The target was a DUF1854 domain-containing protein from Betaproteobacteria.

Target sequence: MQGYTISKNNNGTIKAEDAHGNIFDNIRITRAFPISDPENGFSIVDSDGHELVWFESISELTPYEQSLVRDTLSQIEFIPVIQQITGINTFSLPSLWDIQTDRGPTRLKLKSEQDIRRISDVALLITDADGIQYLMKNRKTIDKQSKKILDRFL

Starting minibinder: MTVEEVKEALEELKDQPPYIIEYLLDNISEEIKRSKEAKEQILKKAGEVYSKNPEQKRVLKRIKEILQ

This is the structural model for those sequences.
Amino acid sequence: MQGYTISKNNNGTIKAEDAHGNIFDNIRITRAFPISDPENGFSIVDSDGHELVWFESISELTPYEQSLVRDTLSQIEFIPVIQQITGINTFSLPSLWDIQTDRGPTRLKLKSEQDIRRISDVALLITDADGIQYLMKNRKTIDKQSKKILDRFL
Amino acid sequence: MTVEEVKEALEELKDQPPYIIEYLLDNISEEIKRSKEAKEQILKKAGEVYSKNPEQKRVLKRIKEILQ
């Protein structure tokens, strides 16, 4: 990996070391296409946001480093996915939705219809009043209750 | 989605994590994929939006692959 190695610090953060022995603490790992091409295209980014190294395939890493990359990405890479809208306090904005997500139940406060963005014919990106983003993967396949609530704001 | 809606979505999603764009691209209609003019319009817009840094250029390359 271009002379870089990565490892985990005692406090759980990730560090990189280059071939000259320089240490970069608190690095981030990103994947270019985690859905369509999950094994290819990774970037290691320093704490200032600069890309330290790009590598084409996870196979370029040692088995230890591969496990570290997979574990790190599994925890932080994806935004929460809405599975169900279970309740609503009012159809007037601002509206408070009770939702089930892949991260558990929570409440979404919708302040404006413009905070619901269409990614495609079926996928939506919804930003709550606190700036937290949620993904609706396919609005056409959700349960009838969720669809009835959602359709009032589309 | 219409060609104009796809072009608008490309602009609106440029600051999102790159994987979000995959949800747009997975849902481009076959009618658009079969139209040379539609693909050219989408690729032109993508080139305007995704050209400033290496991450954006990788997204642009992926868009070109999907539309081929």

Every structure and effect described here came from computational prediction, and binding was never measured.

## Variant 1: L24->R

The replacement L24->R was predicted to be very harmful. In the parent, here the starting design, L24 sat in the binder's second helix and rested against the target's I119. With arginine there, the binder could not be placed reliably. A long, charged side chain is probably a poor partner for a hydrophobic isoleucine.

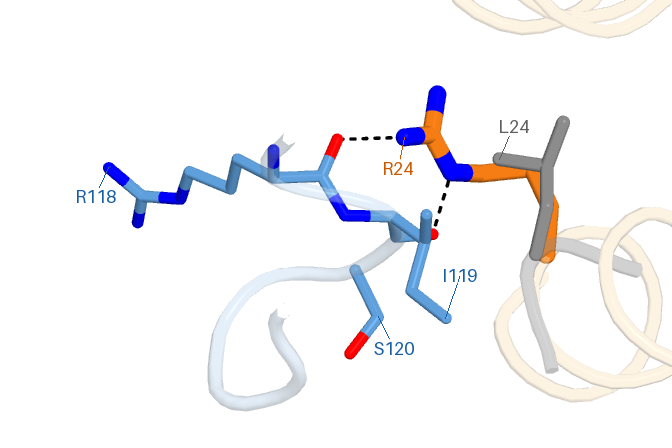
L24->R beside target R118, I119 and S120, with the old side chain in gray, the new one in orange and target residues in blue. Dashes in these pictures mark polar contacts in a single prediction; some don't hold up in repeat predictions, and the text doesn't count them.

## Variant 2: Y19->R

Y19->R, in the same helix, was predicted to do great harm. The parent's tyrosine lay against target P34, I35 and F78 and made a hydrogen bond to the backbone of I79. The variant had no trustworthy bound structure. Arginine can donate hydrogen bonds, but it presumably could not stand in for an aromatic ring among these nonpolar neighbors.

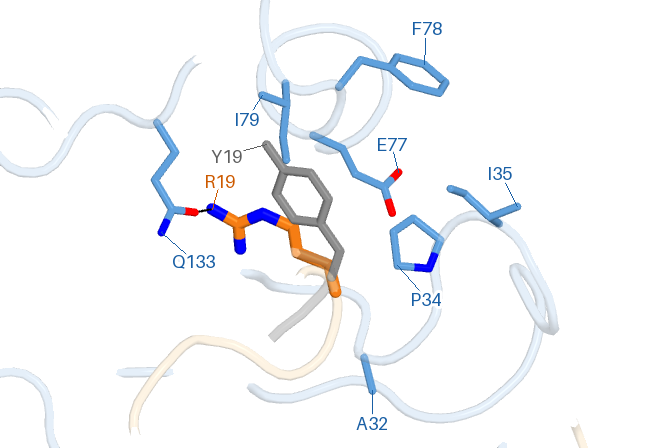
Y19->R with target P34, I35, F78 and I79.

## Variant 3: E22->Y

For E22->Y, also in the second helix, the prediction was a harmful effect. The glutamate had hydrogen-bonded to both the side chain and the backbone of S36, in a target loop. The variant's position on the target was uncertain, but a bulky phenol seems unlikely to reproduce the bonds of a carboxylate.

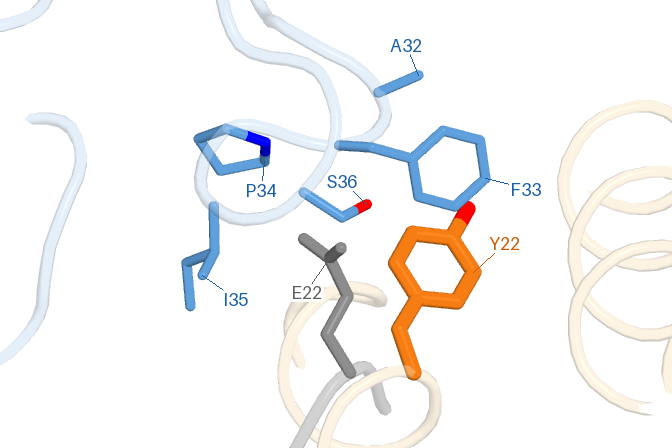
E22->Y, laid onto the parent's pose, near target F33, I35 and S36.

## Variant 4: L24->N and R58->K

Together, L24->N and R58->K were predicted to be severely harmful. In the parent, L24 touched target I119, while R58, in the binder's fifth helix, formed a salt bridge with target E51 and leaned on W54. No dependable complex emerged. Lysine kept the charge, whereas asparagine gave up a hydrophobic side chain. That made position 24 the likelier culprit, though the two effects could not be separated.

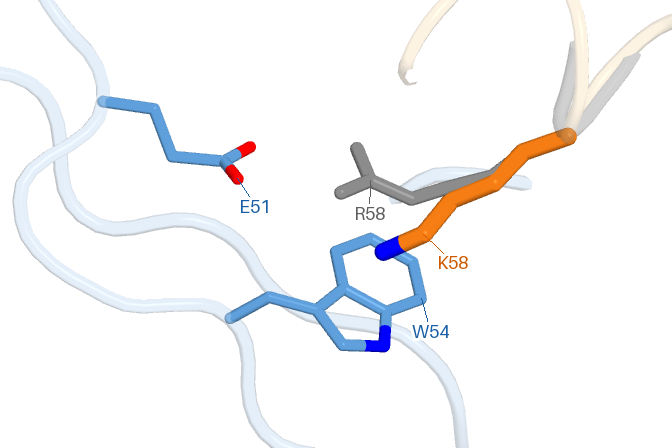
R58->K, laid onto the parent's pose, with target E51 and W54.

## Variant 5: R58->F

R58->F on its own was predicted to be very helpful. The salt bridge to target E51 disappeared, but the ring kept the contact with W54 and also reached A32, F33, N40 and G41. Covering this largely uncharged patch was apparently worth more than the ion pair.

The second helix adjusted too. Binder P18 met target A32 and F33, and Y19 gained a backbone-to-backbone hydrogen bond with A32. Binder Y19 and Y23 lost touch with target I35, as did N27 with S120. This variant became the parent.

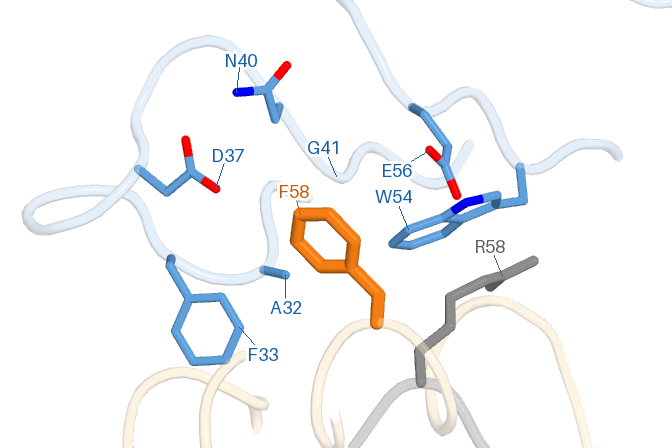
R58->F among target A32, F33, N40, G41 and W54.

## Variant 6: E22->G

Great harm was predicted for E22->G. In the new parent, E22 lay against target F33 and hydrogen-bonded to S36. Glycine has no side chain for either job and tends to destabilize helices. Either problem might explain why the variant could not be positioned with confidence.

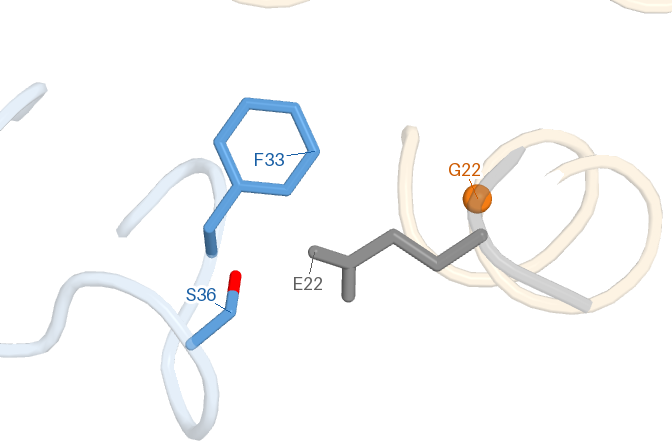
E22->G, laid onto the parent's pose, with target F33 and S36.

## Variant 7: P18->V and Y19->I

The pair P18->V and Y19->I was predicted to be highly harmful. The parent's P18 touched target A32 and F33, and Y19 contacted F33, P34 and F78 while hydrogen-bonding to the backbones of A32 and I79. The variant's binding mode was unresolved. Both new residues were hydrophobic, so nonpolar character alone did not seem enough. Isoleucine lacks tyrosine's reach and hydroxyl, but losing the proline may have mattered as well.

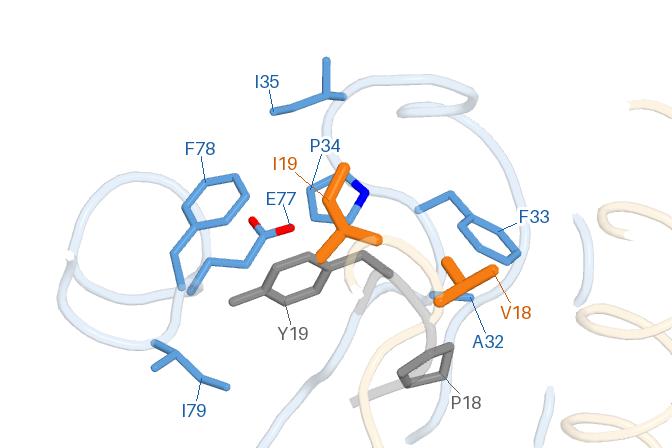
P18->V and Y19->I, laid onto the parent's pose, with target A32, F33, P34, F78 and I79.

## Variant 8: F58->E

F58->E was predicted to be very harmful. It removed the ring that covered target A32, F33, N40, G41 and W54, and no reliable complex remained. A carboxylate probably suited that surface poorly, and it may also have been repelled by the target's nearby D37 and E56.

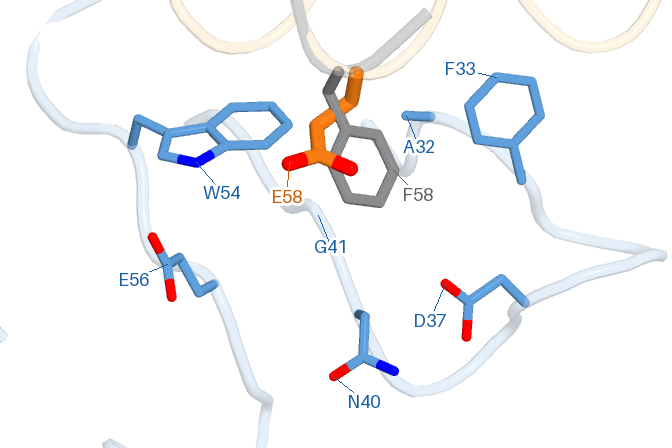
F58->E with target F33, D37, W54 and E56.

## Variant 9: L24->Q

With L24->Q, the predicted effect was again strongly harmful. The parent's leucine still rested on target I119, while the variant had no well-defined placement. Glutamine is neutral, so the earlier trouble with arginine was probably more than a matter of charge. This position appeared to need a hydrophobic side chain.

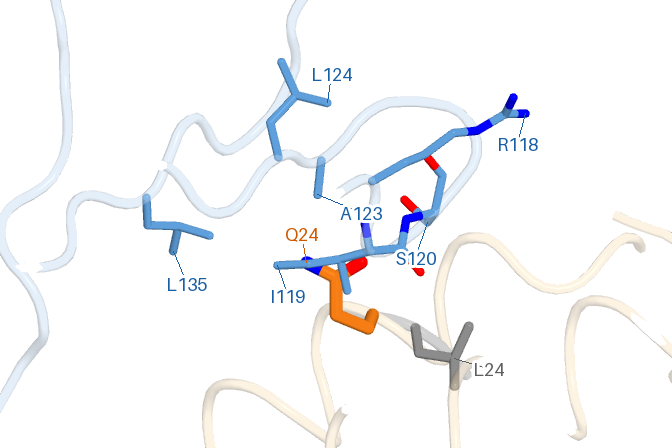
L24->Q, laid onto the parent's pose, near target I119, A123 and L135.

## Variant 10: Y19->D

Y19->D came out as severely harmful in the prediction. Aspartate is probably too short and too polar to cover target F33, P34 and F78 or to reach the I79 backbone as tyrosine did. The resulting complex was too uncertain to interpret. Since both positive and negative residues had fared badly here, the missing ring and hydroxyl were the simplest explanation.

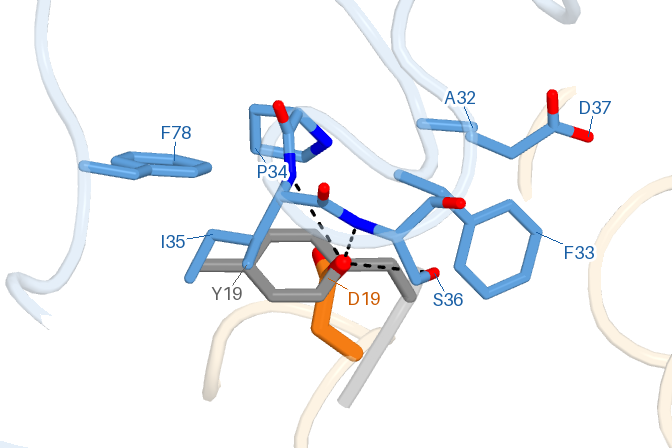
Y19->D with target A32, F33, P34 and F78.

## Variant 11: R62->F

In the fifth helix, R62->F was predicted to cause major harm. The parent's arginine lay against target F33, and the variant could not be placed convincingly. That contact did not explain the result, since phenylalanine could in principle pair with F33. Perhaps the neighboring target S36 and D37 favored a flexible, polar residue.

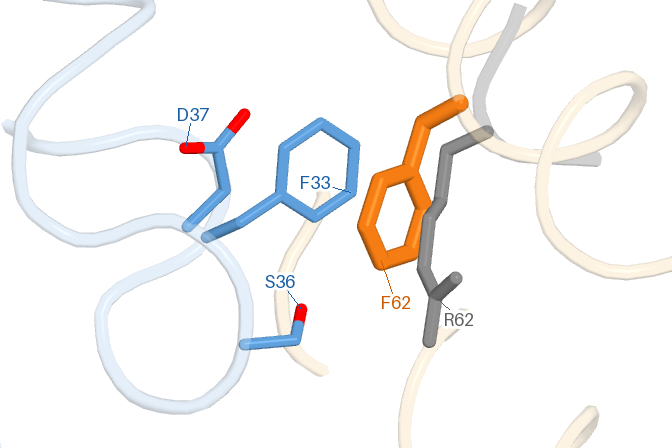
R62->F near target F33, S36 and D37.

## Variant 12: E55->F

E55->F, in the same helix, was predicted to be helpful. The glutamate had touched target W54 but sat close to the like charge of E51. Phenylalanine kept the W54 contact and spread across target T30, R31, A32, G41, F42 and S43, mostly strand residues, although binder I21 lost contact with F33. The gain plausibly came from both relieving repulsion and covering more surface. This variant, carrying F55 and F58, became the parent.

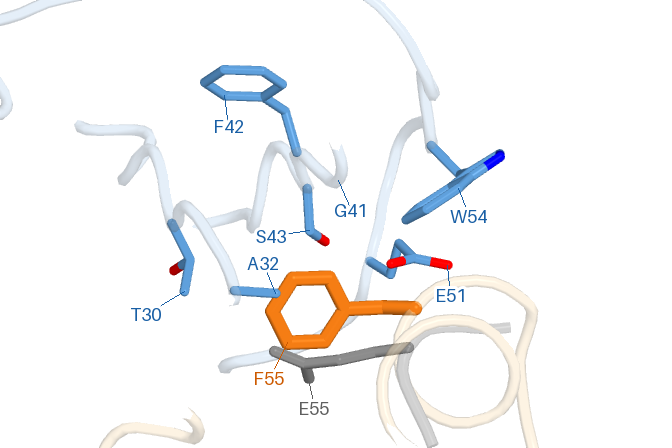
E55->F with target T30, A32, G41, F42, S43, E51 and W54.

## Variant 13: V59->L

The conservative replacement V59->L was predicted to be very harmful. Valine, in the fifth helix, touched target F33, and leucine touched both F33 and A32. Meanwhile, binder P18 lost target F33 and gained T30, and Y19 lost its backbone hydrogen bond to A32. Leucine's shape may have nudged the second helix, but these modest changes did not clearly account for so large an effect.

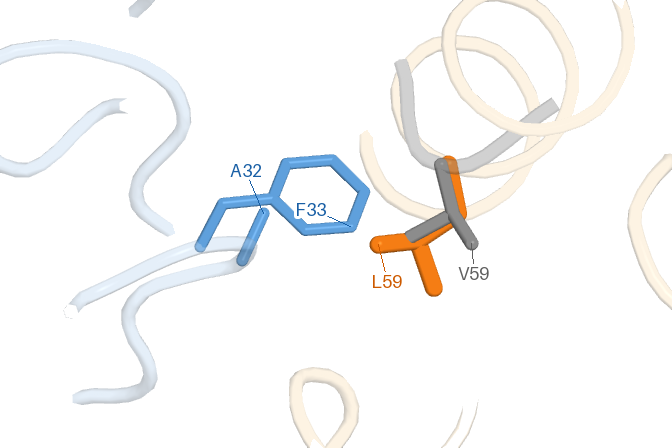
V59->L with target A32 and F33.

## Variant 14: E22->R

E22->R was predicted to be harmful. Arginine kept the contact with target F33 but lost the hydrogen bond to S36. Elsewhere, binder R62 gained a salt bridge with target D37, while P18 and F58 both lost contact with F33. Taken with the tyrosine and glycine results, this suggested that glutamate's bond to S36 was hard to replace.

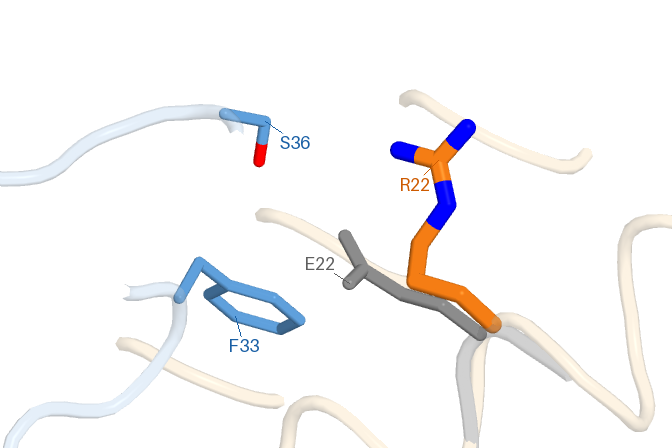
E22->R with target F33 and S36.

## Variant 15: P54->A and V59->I

The prediction for P54->A combined with V59->I was a helpful effect. In the loop before the fifth helix, the binder's new A54 kept proline's contact with target W54 and added a backbone hydrogen bond to E51. Alanine has the backbone NH that proline lacks, which probably allowed this bond. Binder I59 extended valine's contact with target F33 to A32.

Binder M1, A9 and I21 gained contacts with target D121, I119 and F33, respectively. P18 left target A32 and F33, and Y19 lost its backbone bond to A32. Similar losses had accompanied V59->L, so they were unlikely to explain that result by themselves. Neither replacement could be credited alone, and both were carried into the new parent.

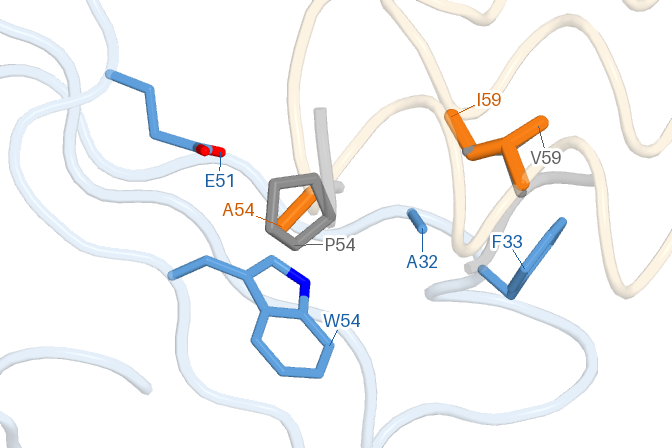
P54->A and V59->I with target A32, F33, E51 and W54.

## Variant 16: F55->I

F55->I was predicted to be harmful. Isoleucine retained target T30, A32, S43 and W54, along with the backbone hydrogen bond to E51, but no longer reached R31, G41 or F42. Binder I59 lost target A32, while L13 gained I119. As both residues were uncharged, the broad ring itself appeared to matter at position 55.

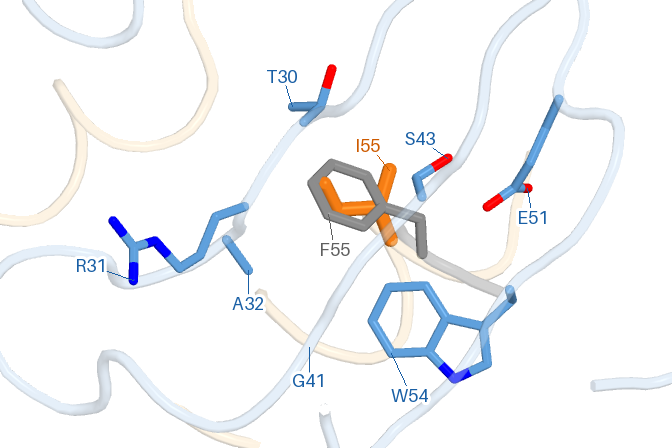
F55->I with target T30, R31, A32, G41, S43, E51 and W54.

## What the predictions favored

The best design was variant 15, which carried P54->A, E55->F, R58->F and V59->I. It was predicted to be a large improvement on the start, with a confidently modelled interface.

Final sequence: MTVEEVKEALEELKDQPPYIIEYLLDNISEEIKRSKEAKEQILKKAGEVYSKNAFQKFILKRIKEILQ

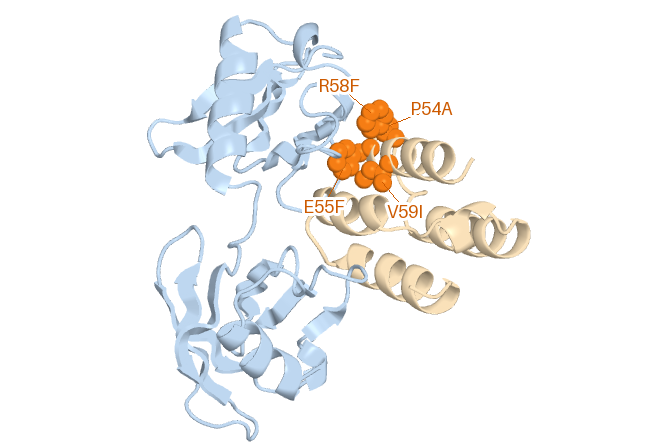
The final complex, with the target in pale blue, the binder in pale orange and side chains that differ from the start as orange spheres.

The predictions favored aromatic rings at binder positions 55 and 58, covering the target surface around A32, F33, G41 and W54. Alanine at 54, whose backbone bonded to target E51, and isoleucine at 59 were favored as a pair. In the second helix, the preferred residues were tyrosine at 19 against target P34, F78 and the I79 backbone, glutamate at 22 to hydrogen-bond with S36, and hydrophobic leucine at 24 against I119.

The same predictions argued against acidic residues at binder positions 55 and 58, polar ones at 24, and giving up Y19 or E22. Hydrophobic bulk was not welcome everywhere, since leucine at 59 and phenylalanine in place of R62 both fared poorly. In these models, the target wanted rings fitted to its broad nonpolar patch, with the hydrogen bonds to its loops preserved.